# Swaps in a nanobody against a DUF1918 domain-containing protein

The target is a DUF1918 domain-containing protein from Actinomycetes.

Target sequence: MRVMTGAAAAPREWEDDVQAGPGGAMTDEVGVITGPLTLRTVEQEGDSVRFDVQYKDADEWYTLTGSPRPHHGDPDSLHRAALAAVRTGGGAQAPEGGGA

Starting nanobody, numbered sequentially along the chain: EVQLVESGGGLVQAGGSLRLFCAASGFTVSDYRMAWLRQAPGKRREWVADIFPDGTIYYADSVKDRFTISRDNAKNTVSLQMNSLKPEDTAIYFCARARSTDPFGYVPDGNPYGYWGQGTQVTVSS

Predicted complex (target, then binder):
């Protein structure tokens, strides 16, 4: 897992490879994708994160369906939840935040 | 040569219905994941529905229960029945085929669809 921390005002990103489980991950742009993927979670304004997925080493990123999600101060846990969801498969979508 | 030709688009009032057709040549539609995608002005292309070789069907949440994808193996076509149309369904609709008979195969360039039609315009007015 690589956490990218930037200067003041730069959003944090998390990026990890993940093998999608059977039934894969659901994306808004192309539907279900499977196989070895990369998940990227990006902080956004308003206490939320965006989840992007790509086929590993590809150029095109897709939006994990249900993105963005509020994180209420814990975006790292949402990244881990998204990895777990994609690993499970079944047309995985963006996990709900745990709330405050 | 693989070709996909969409038809059936047009202008329709909100609440109305349209049926789109995708005529395929150069391959057998039942051997491949076939999909409908759409692109509204100023937006990224979005997936609408697909049908897999084993007959499994998925729909985007925004169209579920209003749209029905089907295929006719005798005519080698894929269709999209669109009911209860809304202005937000306005878009160019594209038929697409997966790159291979493995609908979930790894695709290094990141695009699971290798073949596309030119699209058919659907306009839903209020």
């Amino acid at each position: 897992m690589r956490v990218m921390t930037g200067a003041a005002a730069a959003p944090r990103e998390w990026e990890d490879d993940v093998q999608a489980g059977p039934g894969g991950a659901m994306t808004d742009e192309v539907g279900v994708i499977t196989g070895p993927l990369t998940l990227r979670t990006v902080e956004q304004e308003g206490d939320s994160v965006r989840f992007d997925v790509q086929y590993k080493d590809a150029d095109e990123w897709y939006t994990l369906t249900g993105s963005p999600r509020p994180h209420h101060g814990d975006p790292d846990s949402l990244h881990r939840a998204a990895l777990a969801a994609v690993r499970t498969g079944g047309g995985a979508q963006a996990p709900e935040g745990g709330g405050a | 040569e693989v070709q996909l030709v969409e038809s059936g688009g047009g202008l329709v009032q909100a609440g109305g219905s349209l049926r789109l057709f995708c005529a395929a040549s150069g391959f057998t539609v039942s051997d491949y994941r076939m999909a409908w995608l759409r692109q509204a002005p100023g937006k990224r292309r979005e997936w609408v529905a697909d049908i897999f070789p084993d007959g499994t069907i998925y729909y985007a949440d925004s169209v579920k229960d209003r749209f029905t994808i089907s295929r006719d193996n005798a005519k080698n076509t894929v269709s999209l029945q669109m009911n209860s149309l809304k202005p937000e369904d306005t878009a160019i609709y594209f038929c697409a085929r997966a790159r291979s008979t493995d609908p979930f195969g790894y695709v290094p360039d990141g695009n699971p669809y290798g073949y596309w039609g030119q699209g058919t315009q659907v306009t839903v007015s209020s």

Every structure and outcome here is a computed prediction rather than a measurement.

## Y to T at position 113

How does predicted affinity change with Y to T at position 113, in the binder's CDR3 loop?

It falls sharply, and the starting design remains the running best. The tyrosine rests against the target's V30 and hydrogen-bonds to its backbone. With threonine, the binder cannot be placed reliably on the target. This short, branched side chain probably cannot fill the space the ring occupies.

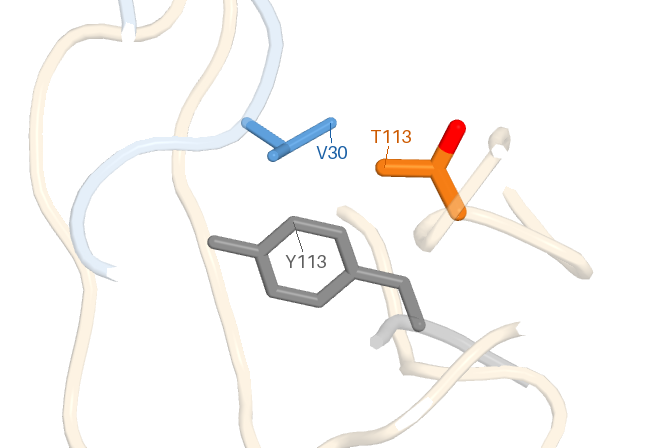
Y to T at binder position 113, with the old side chain in gray, the new one in orange and the target's V30 in blue. Dashes in these pictures mark polar contacts in a single prediction; the text counts only contacts that most of the models share.

## G to P at position 110

Would G to P at position 110, also in CDR3, likely compromise the binder's hold?

Yes, the predicted hold is far weaker, so glycine stays. Its backbone hydrogen-bonds to the target's Y62, whereas the proline variant has no dependable binding arrangement. Glycine allows backbone shapes that proline's ring forbids, so the swap may distort the loop.

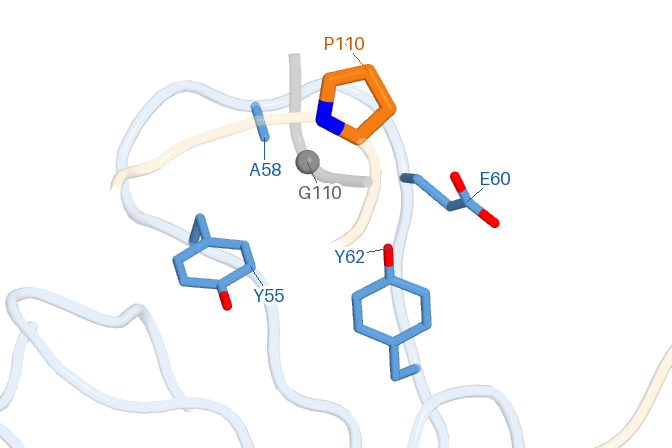
G to P at binder position 110, with the target's Y55, A58, E60 and Y62.

## R to I at position 33

Imagine a binder that differs from the running best only by R to I at position 33, in CDR1. How would its affinity compare?

Predicted affinity is much lower, and the swap is dropped. Arginine hydrogen-bonds to the backbone of the target's V30 and V32; with isoleucine, the whole placement becomes uncertain. A likely reason is that isoleucine has neither arginine's reach nor its side-chain hydrogen-bond donors.

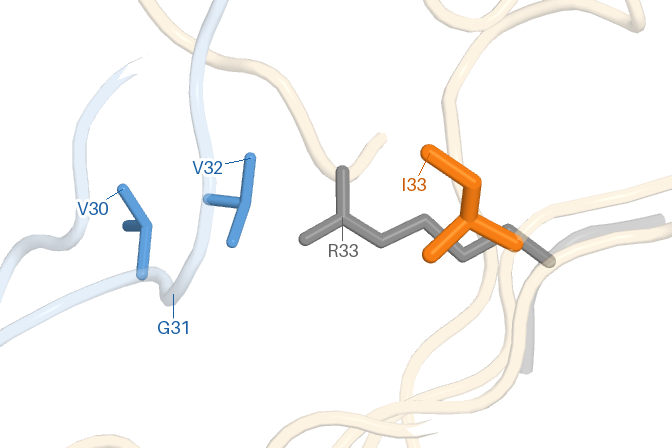
R to I at binder position 33, with the target's V30, G31 and V32.

## F to R at position 104

Hypothetically, would F to R at position 104, in CDR3, make binding worse or better?

Neither, by prediction, so the running best stands. Phenylalanine lies against the target's V32 and T34, while arginine finds no lasting partner. Elsewhere, the binder's P112 gains contact with the target's Y55, and its R44 loses a hydrogen bond to the target's W61 backbone. The ring at 104 appears dispensable.

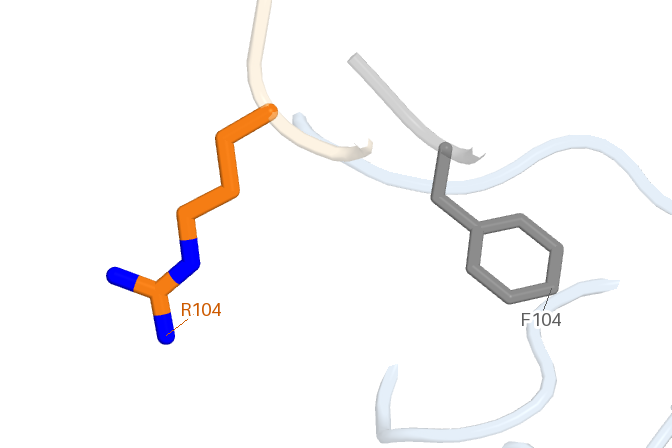
F to R at binder position 104, with the old binder overlaid on the new pose and no target residue near enough to draw.

## R to L at position 33 and G to R at position 110

R to L at position 33 together with G to R at position 110: keep or toss?

Toss; predicted binding worsens greatly. The original residues hydrogen-bond to the target's V30, V32 and Y62, but this variant yields no trustworthy complex. Leucine cannot replace arginine's hydrogen bonds, and a long side chain at 110 may disturb the loop. This trial cannot separate the two effects.

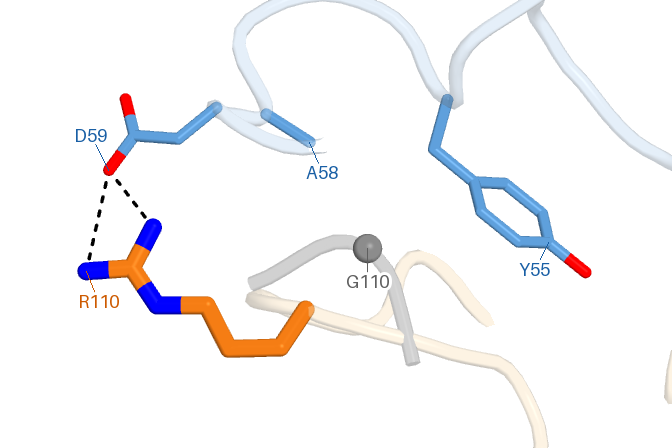
G to R at binder position 110, with the target's Y55, A58 and D59.

## P to A at position 112

What happens to predicted affinity with P to A at position 112, in CDR3?

It drops steeply, so proline stays. Like its neighbor Y113, this proline presses against the target's V30, and the alanine variant has no well-defined placement. Alanine offers less nonpolar surface and more backbone freedom, either of which could undermine the fit around that valine.

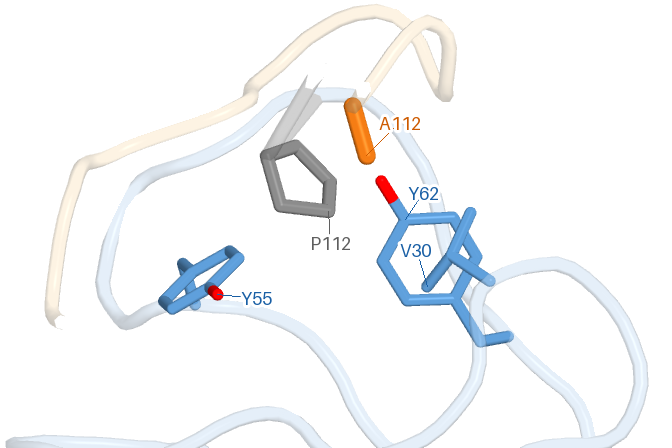
P to A at binder position 112, with the target's V30, Y55 and Y62.

## F to D at position 104 and V to F at position 107

Would F to D at position 104 plus V to F at position 107, both in CDR3, likely loosen the hold?

Unlikely; the hold is predicted to tighten, and both swaps enter the running best. Position 104 trades packing against the target's V32 and T34 for a backbone hydrogen bond with T34. Position 107 still meets the target's Y55, now with an aromatic ring that may cover it better.

The binder's G105 also gains a backbone hydrogen bond to that threonine, and its Y106 and P112 gain contact with the target's K56 and Y55, respectively. The binder's R44 loses its bond to the target's W61. Neither swap can take the credit alone.

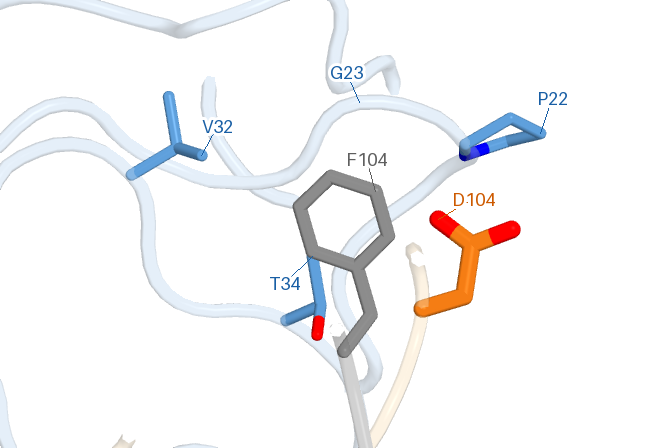
F to D at binder position 104, with the target's P22, G23, V32 and T34.

## D to T at position 104

Suppose the only change to the new running best is D to T at position 104. How would affinity compare?

Predicted affinity is lower, so aspartate stays. Threonine preserves the backbone hydrogen bond to the target's T34, but the binder's neighboring G105 loses its own. Threonine's branching near the backbone may suit this bend poorly, though the contacts alone do not establish the cause.

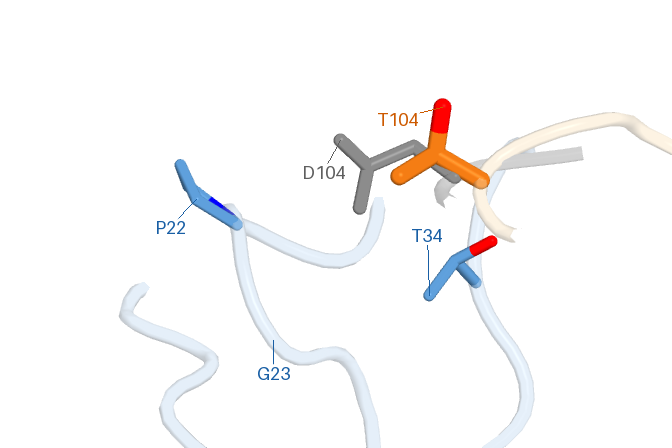
D to T at binder position 104, with the target's P22, G23 and T34.

## Y to Q at position 58

Would Y to Q at position 58, in CDR2, make this a worse binder or a better one?

Better, as modelled, and glutamine is carried forward. Tyrosine leans on the target's M26, while glutamine only grazes M26 and V32. The binder's R44 regains its hydrogen bond to the target's W61 backbone, and its Y106 stops packing against the target's K56. Lighter local contact does not readily explain the gain; perhaps a slimmer, more flexible side chain lets the binder settle differently.

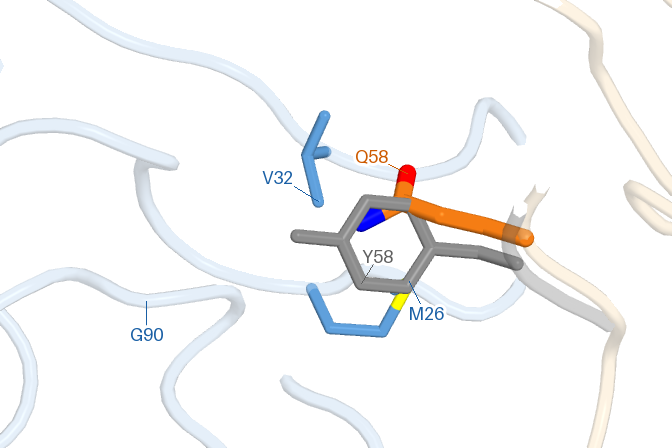
Y to Q at binder position 58, with the target's M26, V32 and G90.

## N to G at position 111

N to G at position 111, in CDR3: keep or toss, as far as binding goes?

Keep; predicted binding improves, making this the running best. Asparagine and glycine both merely brush the target's Y55 and Y62. Nearby, the binder's P108 comes to rest on the target's A58, while its G110 loses the hydrogen bond to the target's Y62 and its P112 leaves the target's Y55. Glycine may let the loop take a more comfortable shape, which would matter more than the lost contacts.

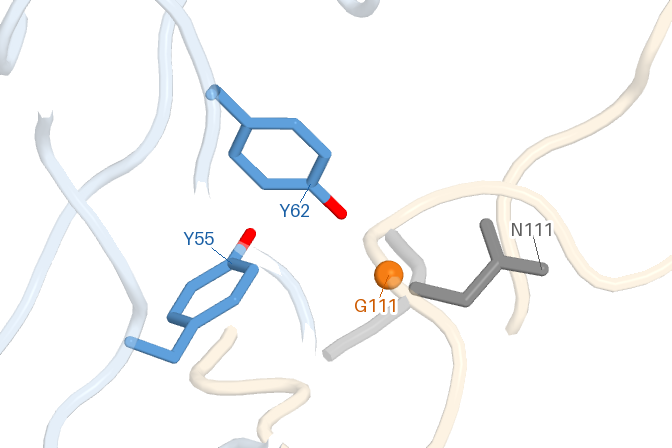
N to G at binder position 111, with the target's Y55 and Y62.

## Y to F at position 113

How does predicted affinity respond to Y to F at position 113?

It holds steady, and the running best keeps tyrosine. Phenylalanine lacks the hydroxyl and loses the hydrogen bond to the target's V30 backbone, but its ring still sits against that valine. Set beside the threonine trial, this suggests that the ring matters more than the hydrogen bond.

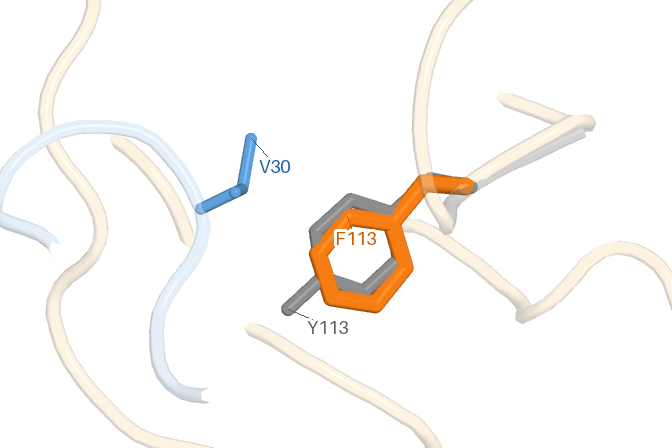
Y to F at binder position 113, with the target's V30.

## D to H at position 104

Is D to H at position 104 likely to compromise the hold?

No; the predicted hold is about the same, and aspartate is retained. Histidine keeps the backbone hydrogen bond to the target's T34 and adds packing there, while the binder's Q58 settles against the target's V32. The binder's G105 loses its hydrogen bond, just as it does with threonine at 104. Either the new packing compensates or that bond counts for little.

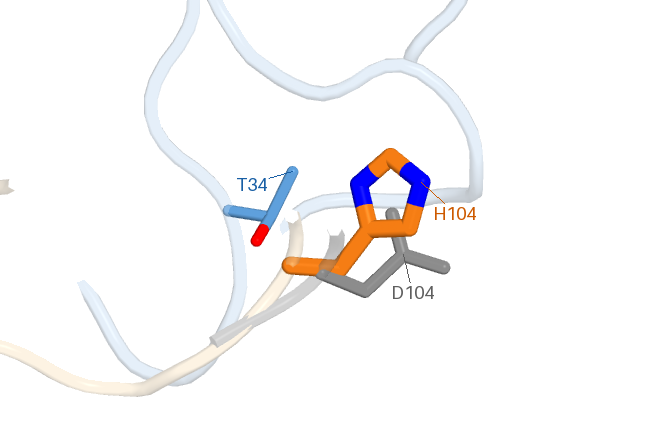
D to H at binder position 104, with the target's T34.

## Q to Y at position 58 and Y to F at position 113

Picture the running best with Q to Y at position 58 and Y to F at position 113. How would its affinity compare?

Computed affinity is lower, and neither swap is kept. The binder's Q58 skims the target's M26 and V32, whereas the restored tyrosine skims only M26. Position 113 again keeps its packing on the target's V30 without the hydrogen bond. Since that swap alone is neutral, the decline points to position 58, in agreement with the earlier trial there.

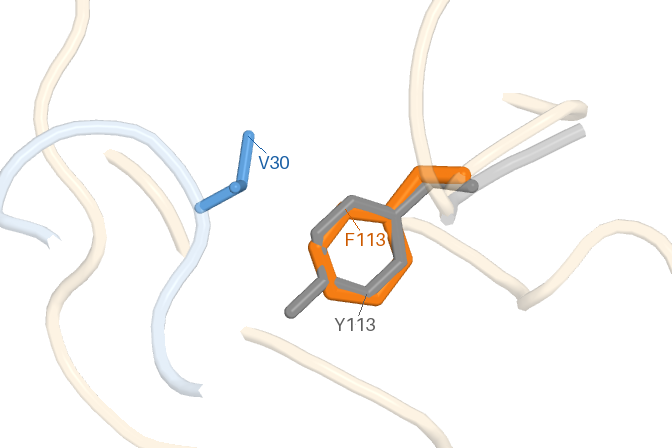
Y to F at binder position 113, one of the paired swaps, with the target's V30.

## F to W at position 107

Hypothetically, would F to W at position 107 weaken binding or strengthen it?

Neither is predicted, so phenylalanine stays. Both rings lie against the target's Y55, and no other contacts change. Phenylalanine may already cover the useful surface, leaving little for the larger tryptophan to add.

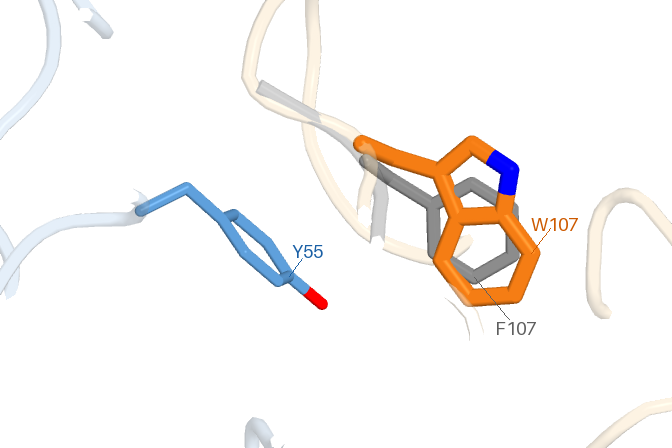
F to W at binder position 107, with the target's Y55.

## Y to F at position 106 and Y to D at position 113

Y to F at position 106 with Y to D at position 113, both in CDR3: keep or toss?

Toss; modelled binding is far worse, and no reliable arrangement emerges. In the running best, Y106 nestles against the target's P36 and Y55 and hydrogen-bonds to its K56 backbone. Phenylalanine removes only the hydroxyl, whereas aspartate at 113 replaces the ring beside the target's nonpolar V30 with a charge. The latter seems the likelier cause, but neither swap is isolated.

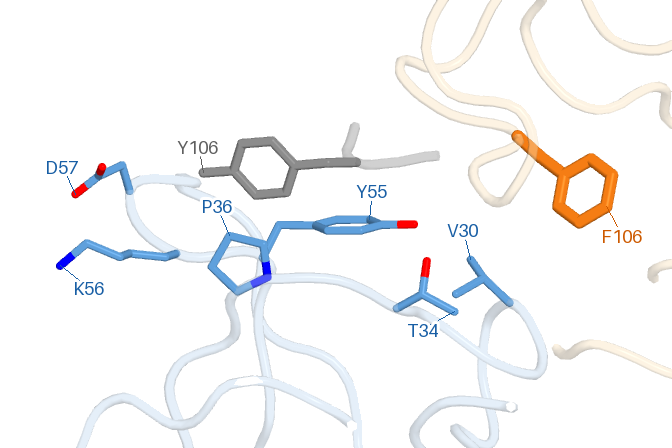
Y to F at binder position 106, with the variant overlaid on the earlier design's pose and target residues including P36, Y55 and K56.

## F to L at position 52

What does F to L at position 52, in CDR2, do to predicted affinity?

It stays roughly level, and the running best is unchanged. Phenylalanine makes only glancing contact with the target's V32, and leucine makes none that persists. This position seems to lie at the rim of the interface, with little to lose.

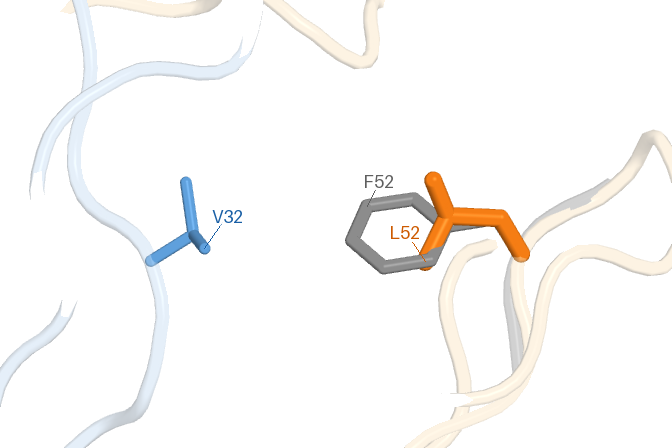
F to L at binder position 52, with the target's V32.

## Y to I at position 113

Would Y to I at position 113 likely weaken the binder's hold?

Yes, the predicted loss is large, so tyrosine stays. Isoleucine keeps neither the packing nor the hydrogen bond with the target's V30. The binder's G105 also loses its bond to the target's T34, although its P112 gains contact with the target's Y55. Being hydrophobic is apparently not enough at 113; the reach and flat face of a ring seem necessary.

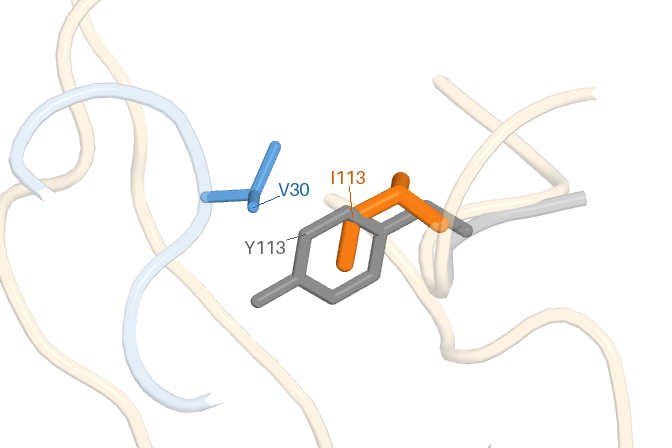
Y to I at binder position 113, with the target's V30.

## F to I at position 107 and Y to V at position 113

Imagine the running best with F to I at position 107 and Y to V at position 113. How would its affinity compare?

Expected affinity is far lower, and both swaps are discarded. Rings that meet the target's Y55 and V30 give way to smaller, branched side chains, leaving the binder's placement unresolved. The threonine and isoleucine trials suggest that position 113 could account for this, though 107 may contribute.

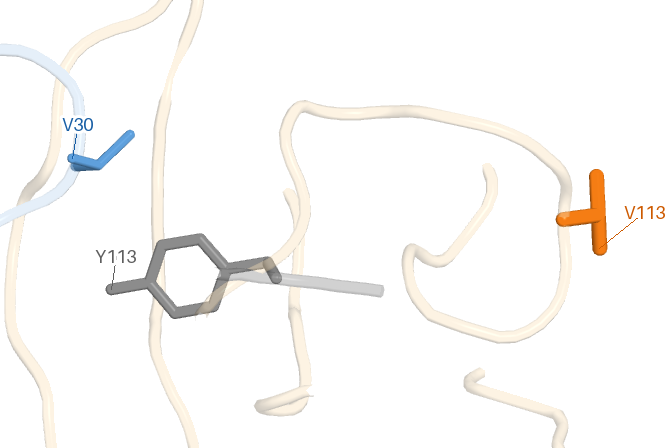
Y to V at binder position 113, with the variant overlaid on the earlier design's pose beside the target's V30.

## What this target wants from a binder

The best design overall carries F to D at position 104, V to F at position 107, Y to Q at position 58 and N to G at position 111. Its interface is confidently modelled, and its predicted binding is far better than that of the starting design.

Final sequence: EVQLVESGGGLVQAGGSLRLFCAASGFTVSDYRMAWLRQAPGKRREWVADIFPDGTIQYADSVKDRFTISRDNAKNTVSLQMNSLKPEDTAIYFCARARSTDPDGYFPDGGPYGYWGQGTQVTVSS

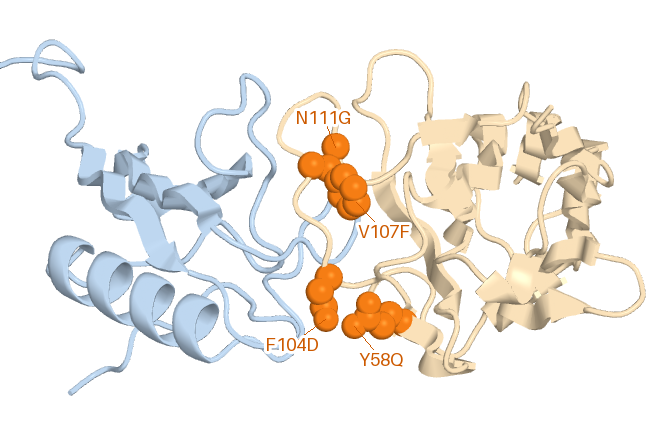
The whole final complex, with the target in pale blue, the binder in pale orange and the side chains that differ from the start as orange spheres.

The predictions favor a binder built around the target's V30 loop: an aromatic ring, tyrosine or phenylalanine, at 113, proline at 112, and arginine at 33 to hydrogen-bond with the target's backbone. The framework also takes part, through residues that no trial tests. The binder's W47 packs against the target's M26, V30 and G31 and pairs backbones with D28 and E29. The binder's R44 forms salt bridges with the target's E29 and E60.

Around the target's Y55, the favored design presents tyrosine at 106 and phenylalanine at 107, where tryptophan does about as well. The binder's P108 rests on the target's A58. Predictions also prefer glycine to asparagine at 111 and glutamine to tyrosine at 58, although neither makes much direct contact. At 104, where the backbone meets the target's T34, aspartate and histidine fare alike.

The predictions argue most strongly against losing the ring at 113, replacing the binder's R33 with an aliphatic residue, trimming its P112 to alanine or putting proline at 110. They also disfavor threonine at 104 and a return to tyrosine at 58.